Researcher: The target is an Ead/Ea22-like family protein from Enterobacteriaceae, with this sequence: MITEKNNVFYCDCGFFFQRGRSGAHDCADGLRNKLADSEAKCAALAAEVYDLKHPGTYLPSKRETPALDAFLAEVRASAITDALKSLDGVFDTDCVMESNGISYEDAEQRTAGAYAVSKALDEFAAQFRKGVQS

The starting design is a 94-residue minibinder: GSSSAEEKEKAEAEKMAKMALKTLEKLKNFAKSLGKKKGVELVKGLISELEEKQKKGEATLLSVMNIMYKAAIVFQMVQLPGIDADEVEEIVKQ

Here is the predicted structure of the unmutated complex.
């Protein structure tokens, strides 16, 4: 669906273009794929919830929850990356020096250590997402 | 067939476990550099848990991610000034 305001056309996907210019783009296909993926994940989660609510239908060994496990893994990966964003001030040597009342050398060691851990955690989360998807 | 897919998942889990151990060592050294003795103990516990899972062949992708989630919490907590070591330990135990 496309709407117009002040000679600018807006697509539901977030794409916009001026009147008289080409509006060609792949937003509809990309958004349809994302929507289909989301709907499939929701359906899988709903099915798992239904199975858990009706335990007399299944043997205990059949109560695997792969959709829930994948969802929780993504939540945890996102929490790691979000936690790193909350610590941006710990990567500035001058801020660490002043906030903690320590020498530049000590602040530099802390900043280097924090950055090394932060980078390693971020790389782990990114690699985890790739491994789950492929 | 299915053993090939299982072997690929095990190989990926082992790769991620090795990556996690390297990260945990960096976190341990970082906590030590801050003088956070309880934080060091918490990270050592996570290392031991991961190494035990590797020995038993139980280091799955999910179990490694859970350990690293706890590591991220410890990373945040050891950097907070004035935080009680008991409070950090209680949060990680959840």
């Amino acid at each position: 669906m496309i709407t117009e305001k002040n000679n600018v056309f807006y697509c539901d996907c977030g794409f916009f273009f001026q009147r008289g210019r080409s509006g060609a783009h792949d937003c509809a296909d990309g958004l349809r794929n994302k929507l289909a993926d989301s709907e499939a994940k929701c359906a899988a989660l709903a099915a798992e919830v239904y199975d858990l609510k009706h335990p007399g239908t299944y043997l205990p060994s059949k109560r695997e929850t792969p959709a829930l496990d994948a969802f929780l893994a993504e939540v945890r990966a996102s929490a790691i990356t979000d936690a790193l964003k909350s610590l941006d001030g710990v990567f500035d040597t001058d801020c660490v020096m002043e906030s903690n009342g320590i020498s530049y050398e000590d602040a530099e060691q802390r900043t280097a250590g924090a950055y090394a851990v932060s980078k390693a955690l971020d790389e782990f989360a990114a690699q985890f997402r790739k491994g789950v998807q492929s | 067939g299915s053993s090939s897919a299982e072997e690929k998942e095990k190989a990926e889990a082992e790769k991620m476990a090795k990556m996690a151990l390297k990260t945990l060592e960096k976190l341990k050294n970082f906590a030590k550099s801050l003088g956070k003795k309880k934080g060091v103990e918490l990270v050592k516990g996570l290392i031991s848990e991961l190494e035990e899972k590797q020995k038993k062949g139980e280091a799955t992708l999910l179990s490694v991610m859970n350990i690293m989630y706890k590591a991220a919490i410890v990373f945040q907590m050891v950097q907070l000034p004035g935080i009680d070591a008991d409070e950090v330990e209680e949060i990680v135990k959840q």

Where does it sit?

Modeller: All structures and outcomes here are computed, and none is measured. The site is a largely hydrophobic helical surface spanning target R76 to V90 and R110 to V132. Binder helix 1 follows the second stretch, while helix 3 reaches both. Each trial mutates the best design so far, the template, and is compared with it.

Researcher: What do K15A and Y69K do?

Modeller: Binder K15, on helix 1, grazes target Q127, and Y69, on helix 3, rests against target R76 and A79. Predicted affinity is about level, so the template stays. A15 has no steady contact, and K69 only brushes target R76 and I80, suggesting that neither original side chain is essential.

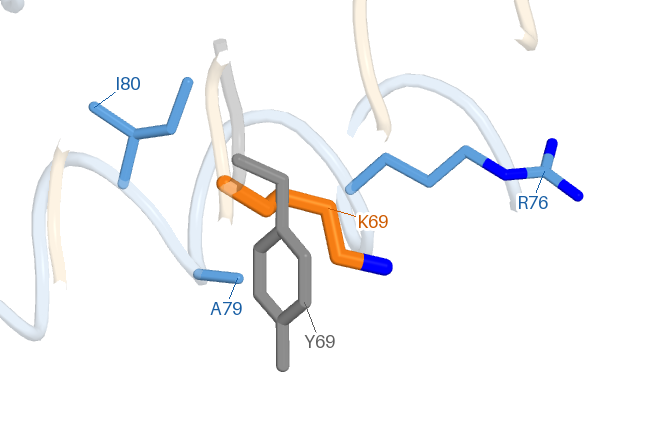
Y69K beside target R76, A79 and I80, with the old side chain gray, the new one orange and target residues blue. These views use one predicted model apiece and draw its polar contacts as dashes; some don't hold up in repeat predictions, and the text doesn't count them.

Researcher: And L62E with Q76L, both on helix 3?

Modeller: Binder L62 touches target D69, while Q76 meets target A83 and hydrogen-bonds to S86. Predicted affinity rises, and this becomes the template. E62 still touches D69, L76 lies against target A83 and L87, and binder L80 also reaches L87. Covering that nonpolar patch may outweigh the lost hydrogen bond, though neither mutation is tested alone.

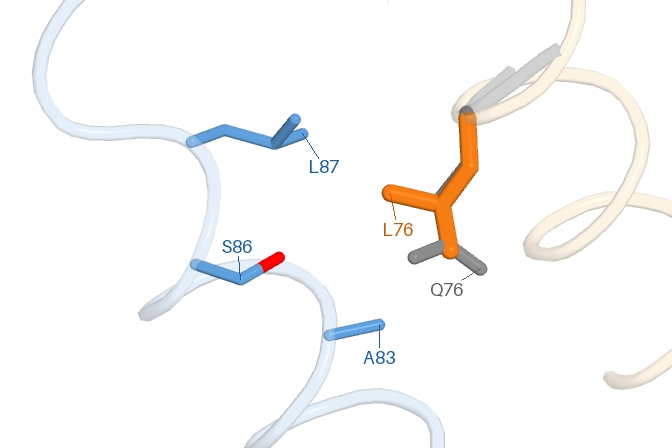
Q76L beside target A83, S86 and L87.

Researcher: What about M16T?

Modeller: Binder M16, on helix 1, spans target F124, Q127 and F128. The mutation is predicted to impair binding and is dropped. T16 keeps only F124, probably because threonine is too short to cover both aromatic rings.

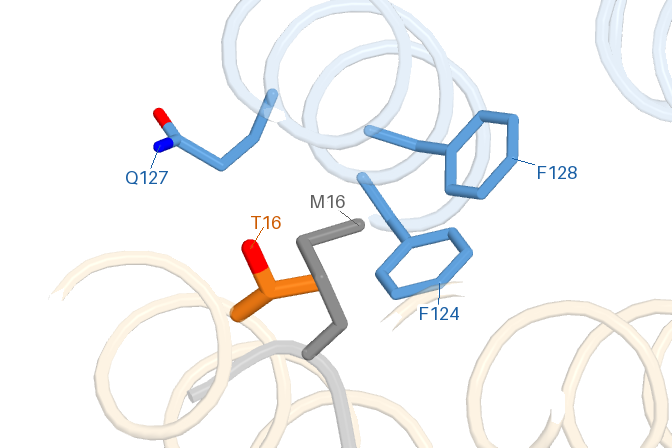
M16T beside target F124, Q127 and F128.

Researcher: How do E12Q and Y69F fare?

Modeller: Binder E12, on helix 1, skims target Q127 and G131, and Y69 leans on target R76 and A79. The pair scores below the template. Q12 settles against G131, but F69 keeps only A79, and binder L80 leaves target L87. Those losses may contribute, although the blame cannot be divided between the mutations.

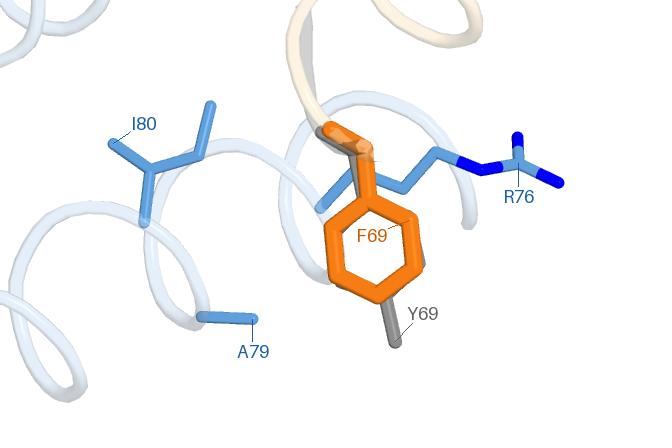
Y69F near target R76, A79 and I80.

Researcher: What happens with M16V and T23M?

Modeller: On helix 1, M16 covers target F124, Q127 and F128, and T23 sits against target A120 and L121. Computed binding goes down sharply. The model cannot place the binder reliably, so there are no new contacts to interpret. Valine may lack reach at 16, and methionine may crowd position 23.

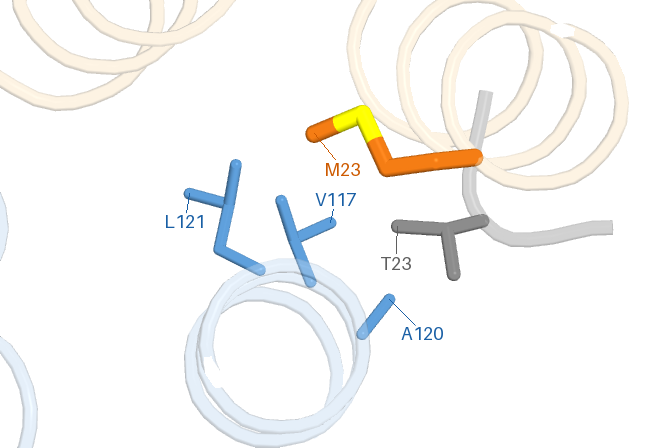
T23M near target V117, A120 and L121.

Researcher: And L76Y?

Modeller: Binder L76 contacts target A83 and L87. The variant is less likely to bind, by the model, so leucine stays. Y76 retains L87 but loses A83, and binder L80 also comes off L87. The larger ring seems to fit this patch less well.

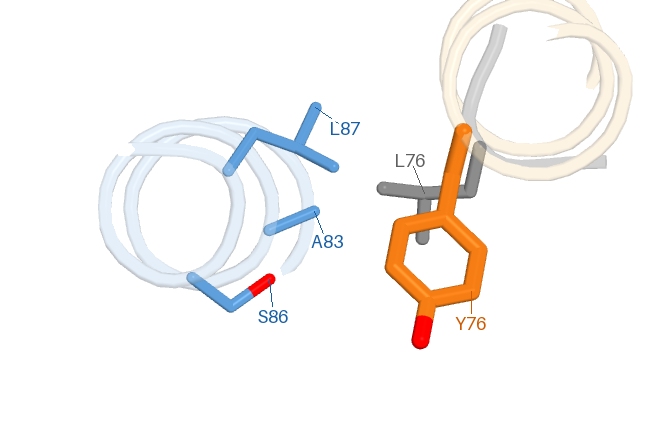
L76Y beside target A83, S86 and L87.

Researcher: What about L27F with M68L?

Modeller: L27, on binder helix 1, touches target V117, and M68, on helix 3, touches target F124. Predicted affinity falls steeply, and no dependable arrangement of the complex emerges. Added bulk at 27 or branching at 68 could disturb the fit, but that is conjecture.

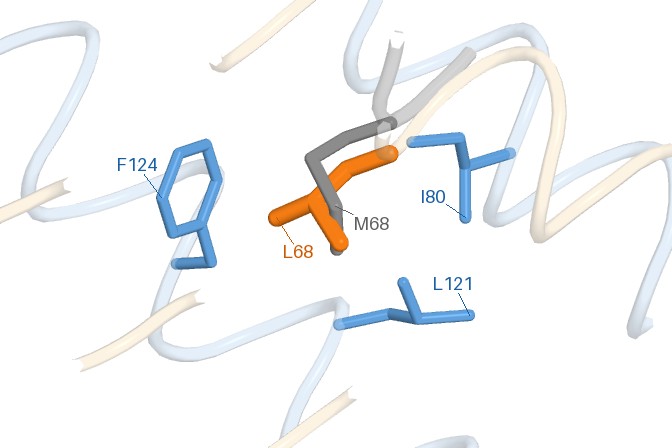
M68L near target I80, L121 and F124.

Researcher: How about F75W and L76H?

Modeller: Binder F75 bridges both target stretches, touching L84, L87, A114, V117, S118 and L121, while L76 meets target A83 and L87. Together the mutations are predicted to impair binding. W75 trades L87 for target V90 and F91 and hydrogen-bonds to the A114 backbone. However, H76 loses A83, and binder M65 and Y69 lose target A77 and R76, respectively. The bigger ring may shift helix 3, or histidine may be too polar for its patch.

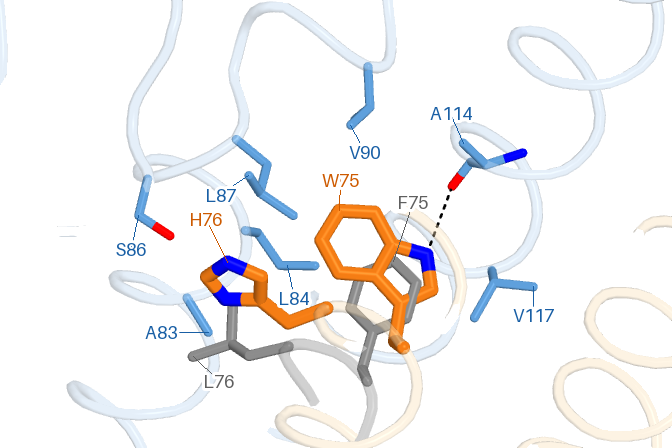
F75W and L76H among target A83, L84, L87, V90, A114 and V117.

Researcher: What do M65V and Y69D give?

Modeller: Binder M65 stretches across target A73, R76, A77, F124 and F128, and Y69 touches target R76 and A79. Computed binding goes down. D69 forms a salt bridge with R76, but V65 loses A73 and A77. The charge pair may not repay the reduced packing.

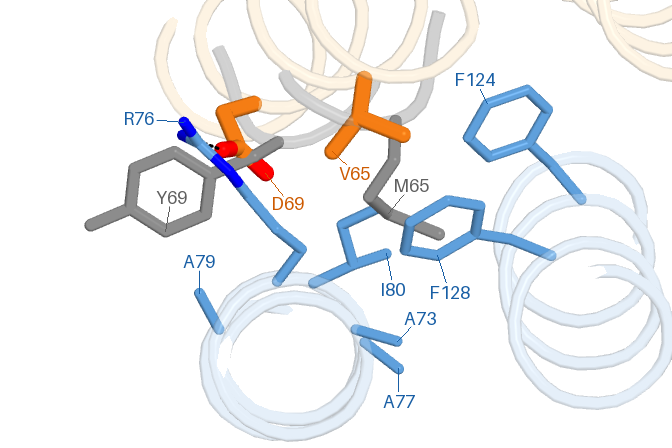
M65V and Y69D among target A73, R76, A77, A79, F124 and F128.

Researcher: And L61K with N66L?

Modeller: On helix 3, L61 brushes target F128, and N66 hydrogen-bonds to target R76. The trial scores about even with the template, which is kept. K61 lies along F128, and L66 touches R76 without the hydrogen bond, so that bond appears dispensable or compensated.

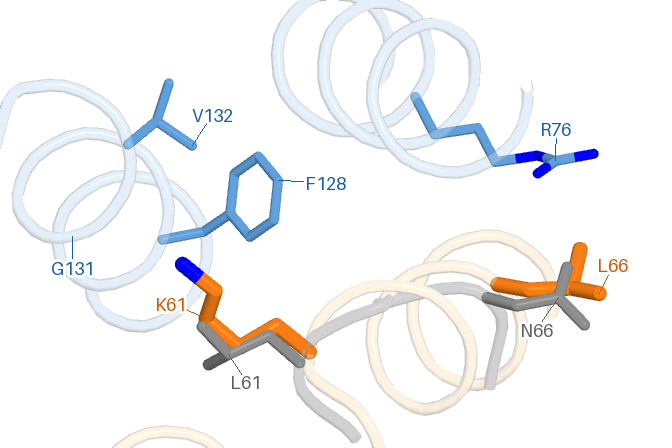
L61K and N66L near target R76, F128, G131 and V132.

Researcher: What about Y69E with Q79V?

Modeller: Binder Y69 rests on target R76 and A79, while Q79, further along helix 3, now only grazes target L87 and A114. The pair is predicted to improve binding and becomes the template. E69 and binder E62 both form salt bridges with target R76, V79 contacts target L87 and V90, and binder M65 reaches target I80. Charge pairing and added nonpolar contact are both plausible causes.

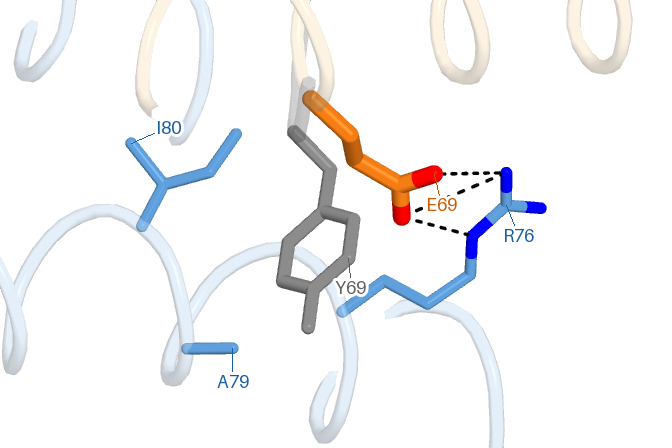
Y69E beside target R76, A79 and I80.

Researcher: How do T23F and F30T fare?

Modeller: On helix 1, T23 meets target A120 and L121, and F30 covers target G113, A114 and V117. This variant scores far below the template. F23 adds V117, whereas T30 loses it and hydrogen-bonds to the G113 backbone. Binder F75 also loses target L121. A ring at 23 may crowd the interface, and threonine probably covers the flat surface at G113 and A114 poorly.

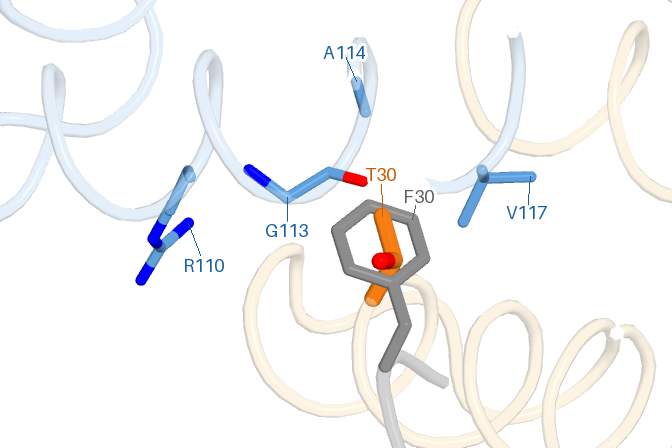
F30T near target R110, G113, A114 and V117.

Researcher: And M65D with M68D?

Modeller: Both binder methionines touch target F124, and M65 also meets target R76, I80 and F128. The variant is far less likely to bind, by the model, which finds no trustworthy placement for it. Burying negative charges against aromatic rings would probably be costly, since they must shed their water.

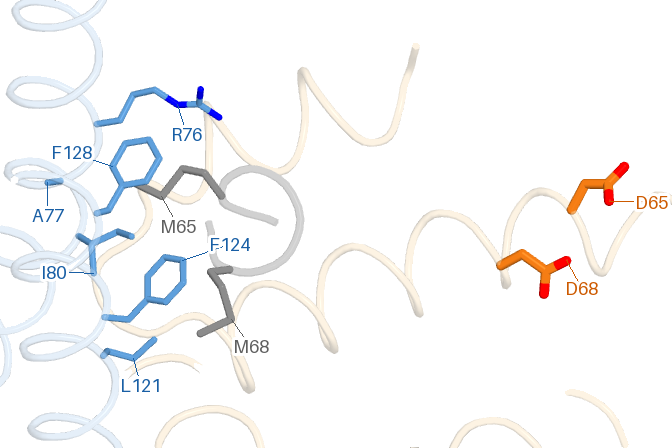
M65D and M68D, with the variant laid onto the earlier design's pose, near target R76, I80, F124 and F128.

Researcher: What happens with L27Y and V79F?

Modeller: Binder L27 contacts target V117, and V79 contacts target L87 and V90. Predicted affinity falls. Y27 hardly reaches V117, F79 keeps valine's partners, and binder F75 loses target A114, S118 and L121. Either new ring might be levering F75 away from its seat.

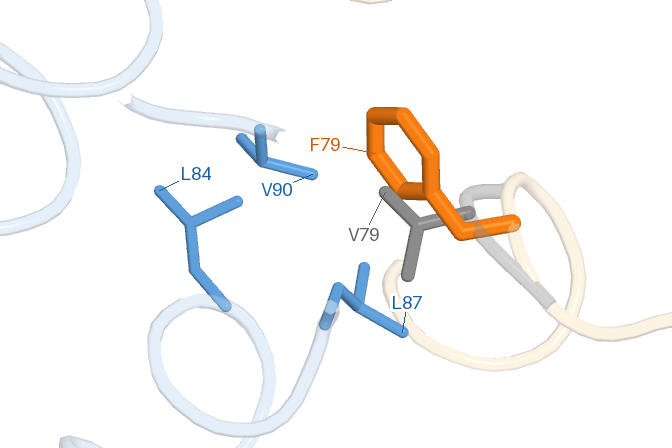
V79F, with the old binder laid onto the new pose, near target L84, L87 and V90.

Researcher: How about K26L and E62L?

Modeller: Binder K26, on helix 1, skims target A116, V117 and A120, and E62 pairs with target R76. Computed binding hardly moves, so the template stands. L26 sits against A116 and V117, while L62 gives up the salt bridge. The effects may cancel, or both may be small.

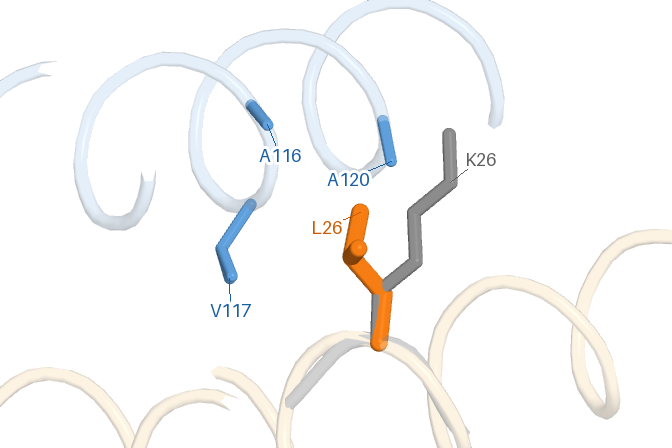
K26L beside target A116, V117 and A120.

Researcher: What does A72L do?

Modeller: Binder A72, on helix 3, makes only glancing contact with target L121. The mutation scores above the template and is carried forward. L72 reaches target I80, A83 and L84, probably filling hydrophobic space that alanine leaves empty.

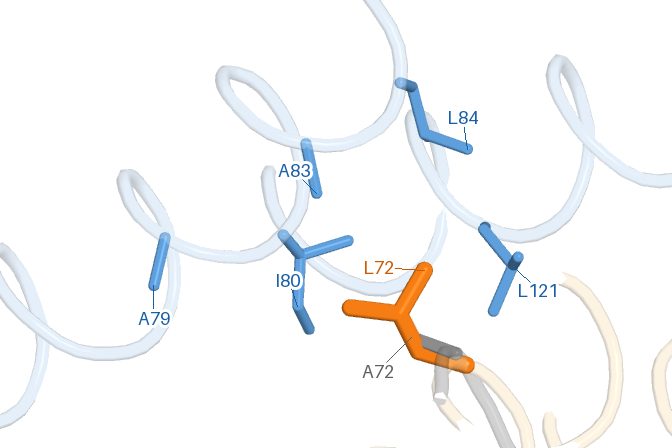
A72L among target I80, A83, L84 and L121.

Researcher: And E62Q?

Modeller: Binder E62 has a salt bridge with target R76. Predicted affinity is essentially unchanged, and glutamate stays. Q62 hydrogen-bonds to R76 instead, suggesting that a charge is unnecessary here, at least with binder E69 present.

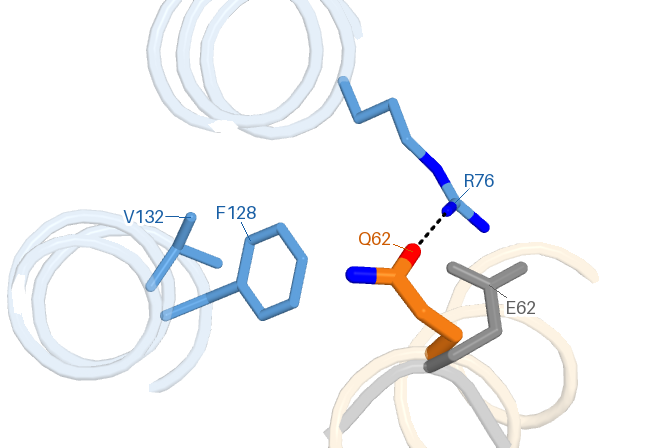
E62Q near target R76, F128 and V132.

Researcher: Which design is best overall?

Modeller: The one carrying L62E, Y69E, A72L, Q76L and Q79V. It scores far above the start, and its interface is confidently predicted. Its sequence is: GSSSAEEKEKAEAEKMAKMALKTLEKLKNFAKSLGKKKGVELVKGLISELEEKQKKGEATLESVMNIMEKALIVFLMVVLPGIDADEVEEIVKQ

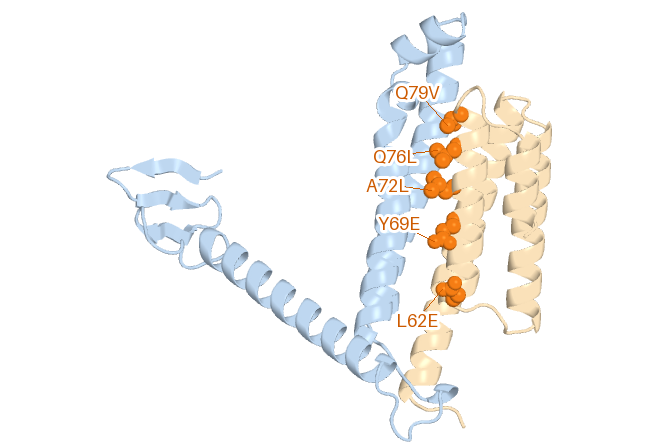
The whole final complex, with the target pale blue, the binder pale orange and side chains that differ from the start as orange spheres.

Researcher: So what does this target want from a binder?

Modeller: The predictions favor a fitted hydrophobic face. Binder methionines 16, 19, 65 and 68 gather around target F124, while a small T23, L27 and the rings of F30 and F75 cover the target surface from G113 to L121. Aliphatic side chains suit binder positions 72, 76 and 79, facing target I80 to V90, though only the gain from leucine at 72 is isolated. Glutamate at binder 69 complements target R76, while position 62 is tolerant.

They disfavor shortening binder M16 and placing tyrosine at 76. Judging from paired mutations, they also argue against bulk at 23, larger rings at 27, 75 or 79, a small polar residue at 30, and short or acidic replacements at 65 and 68. A new hydrogen bond or salt bridge does not reliably raise predicted affinity when nonpolar packing is lost along with it.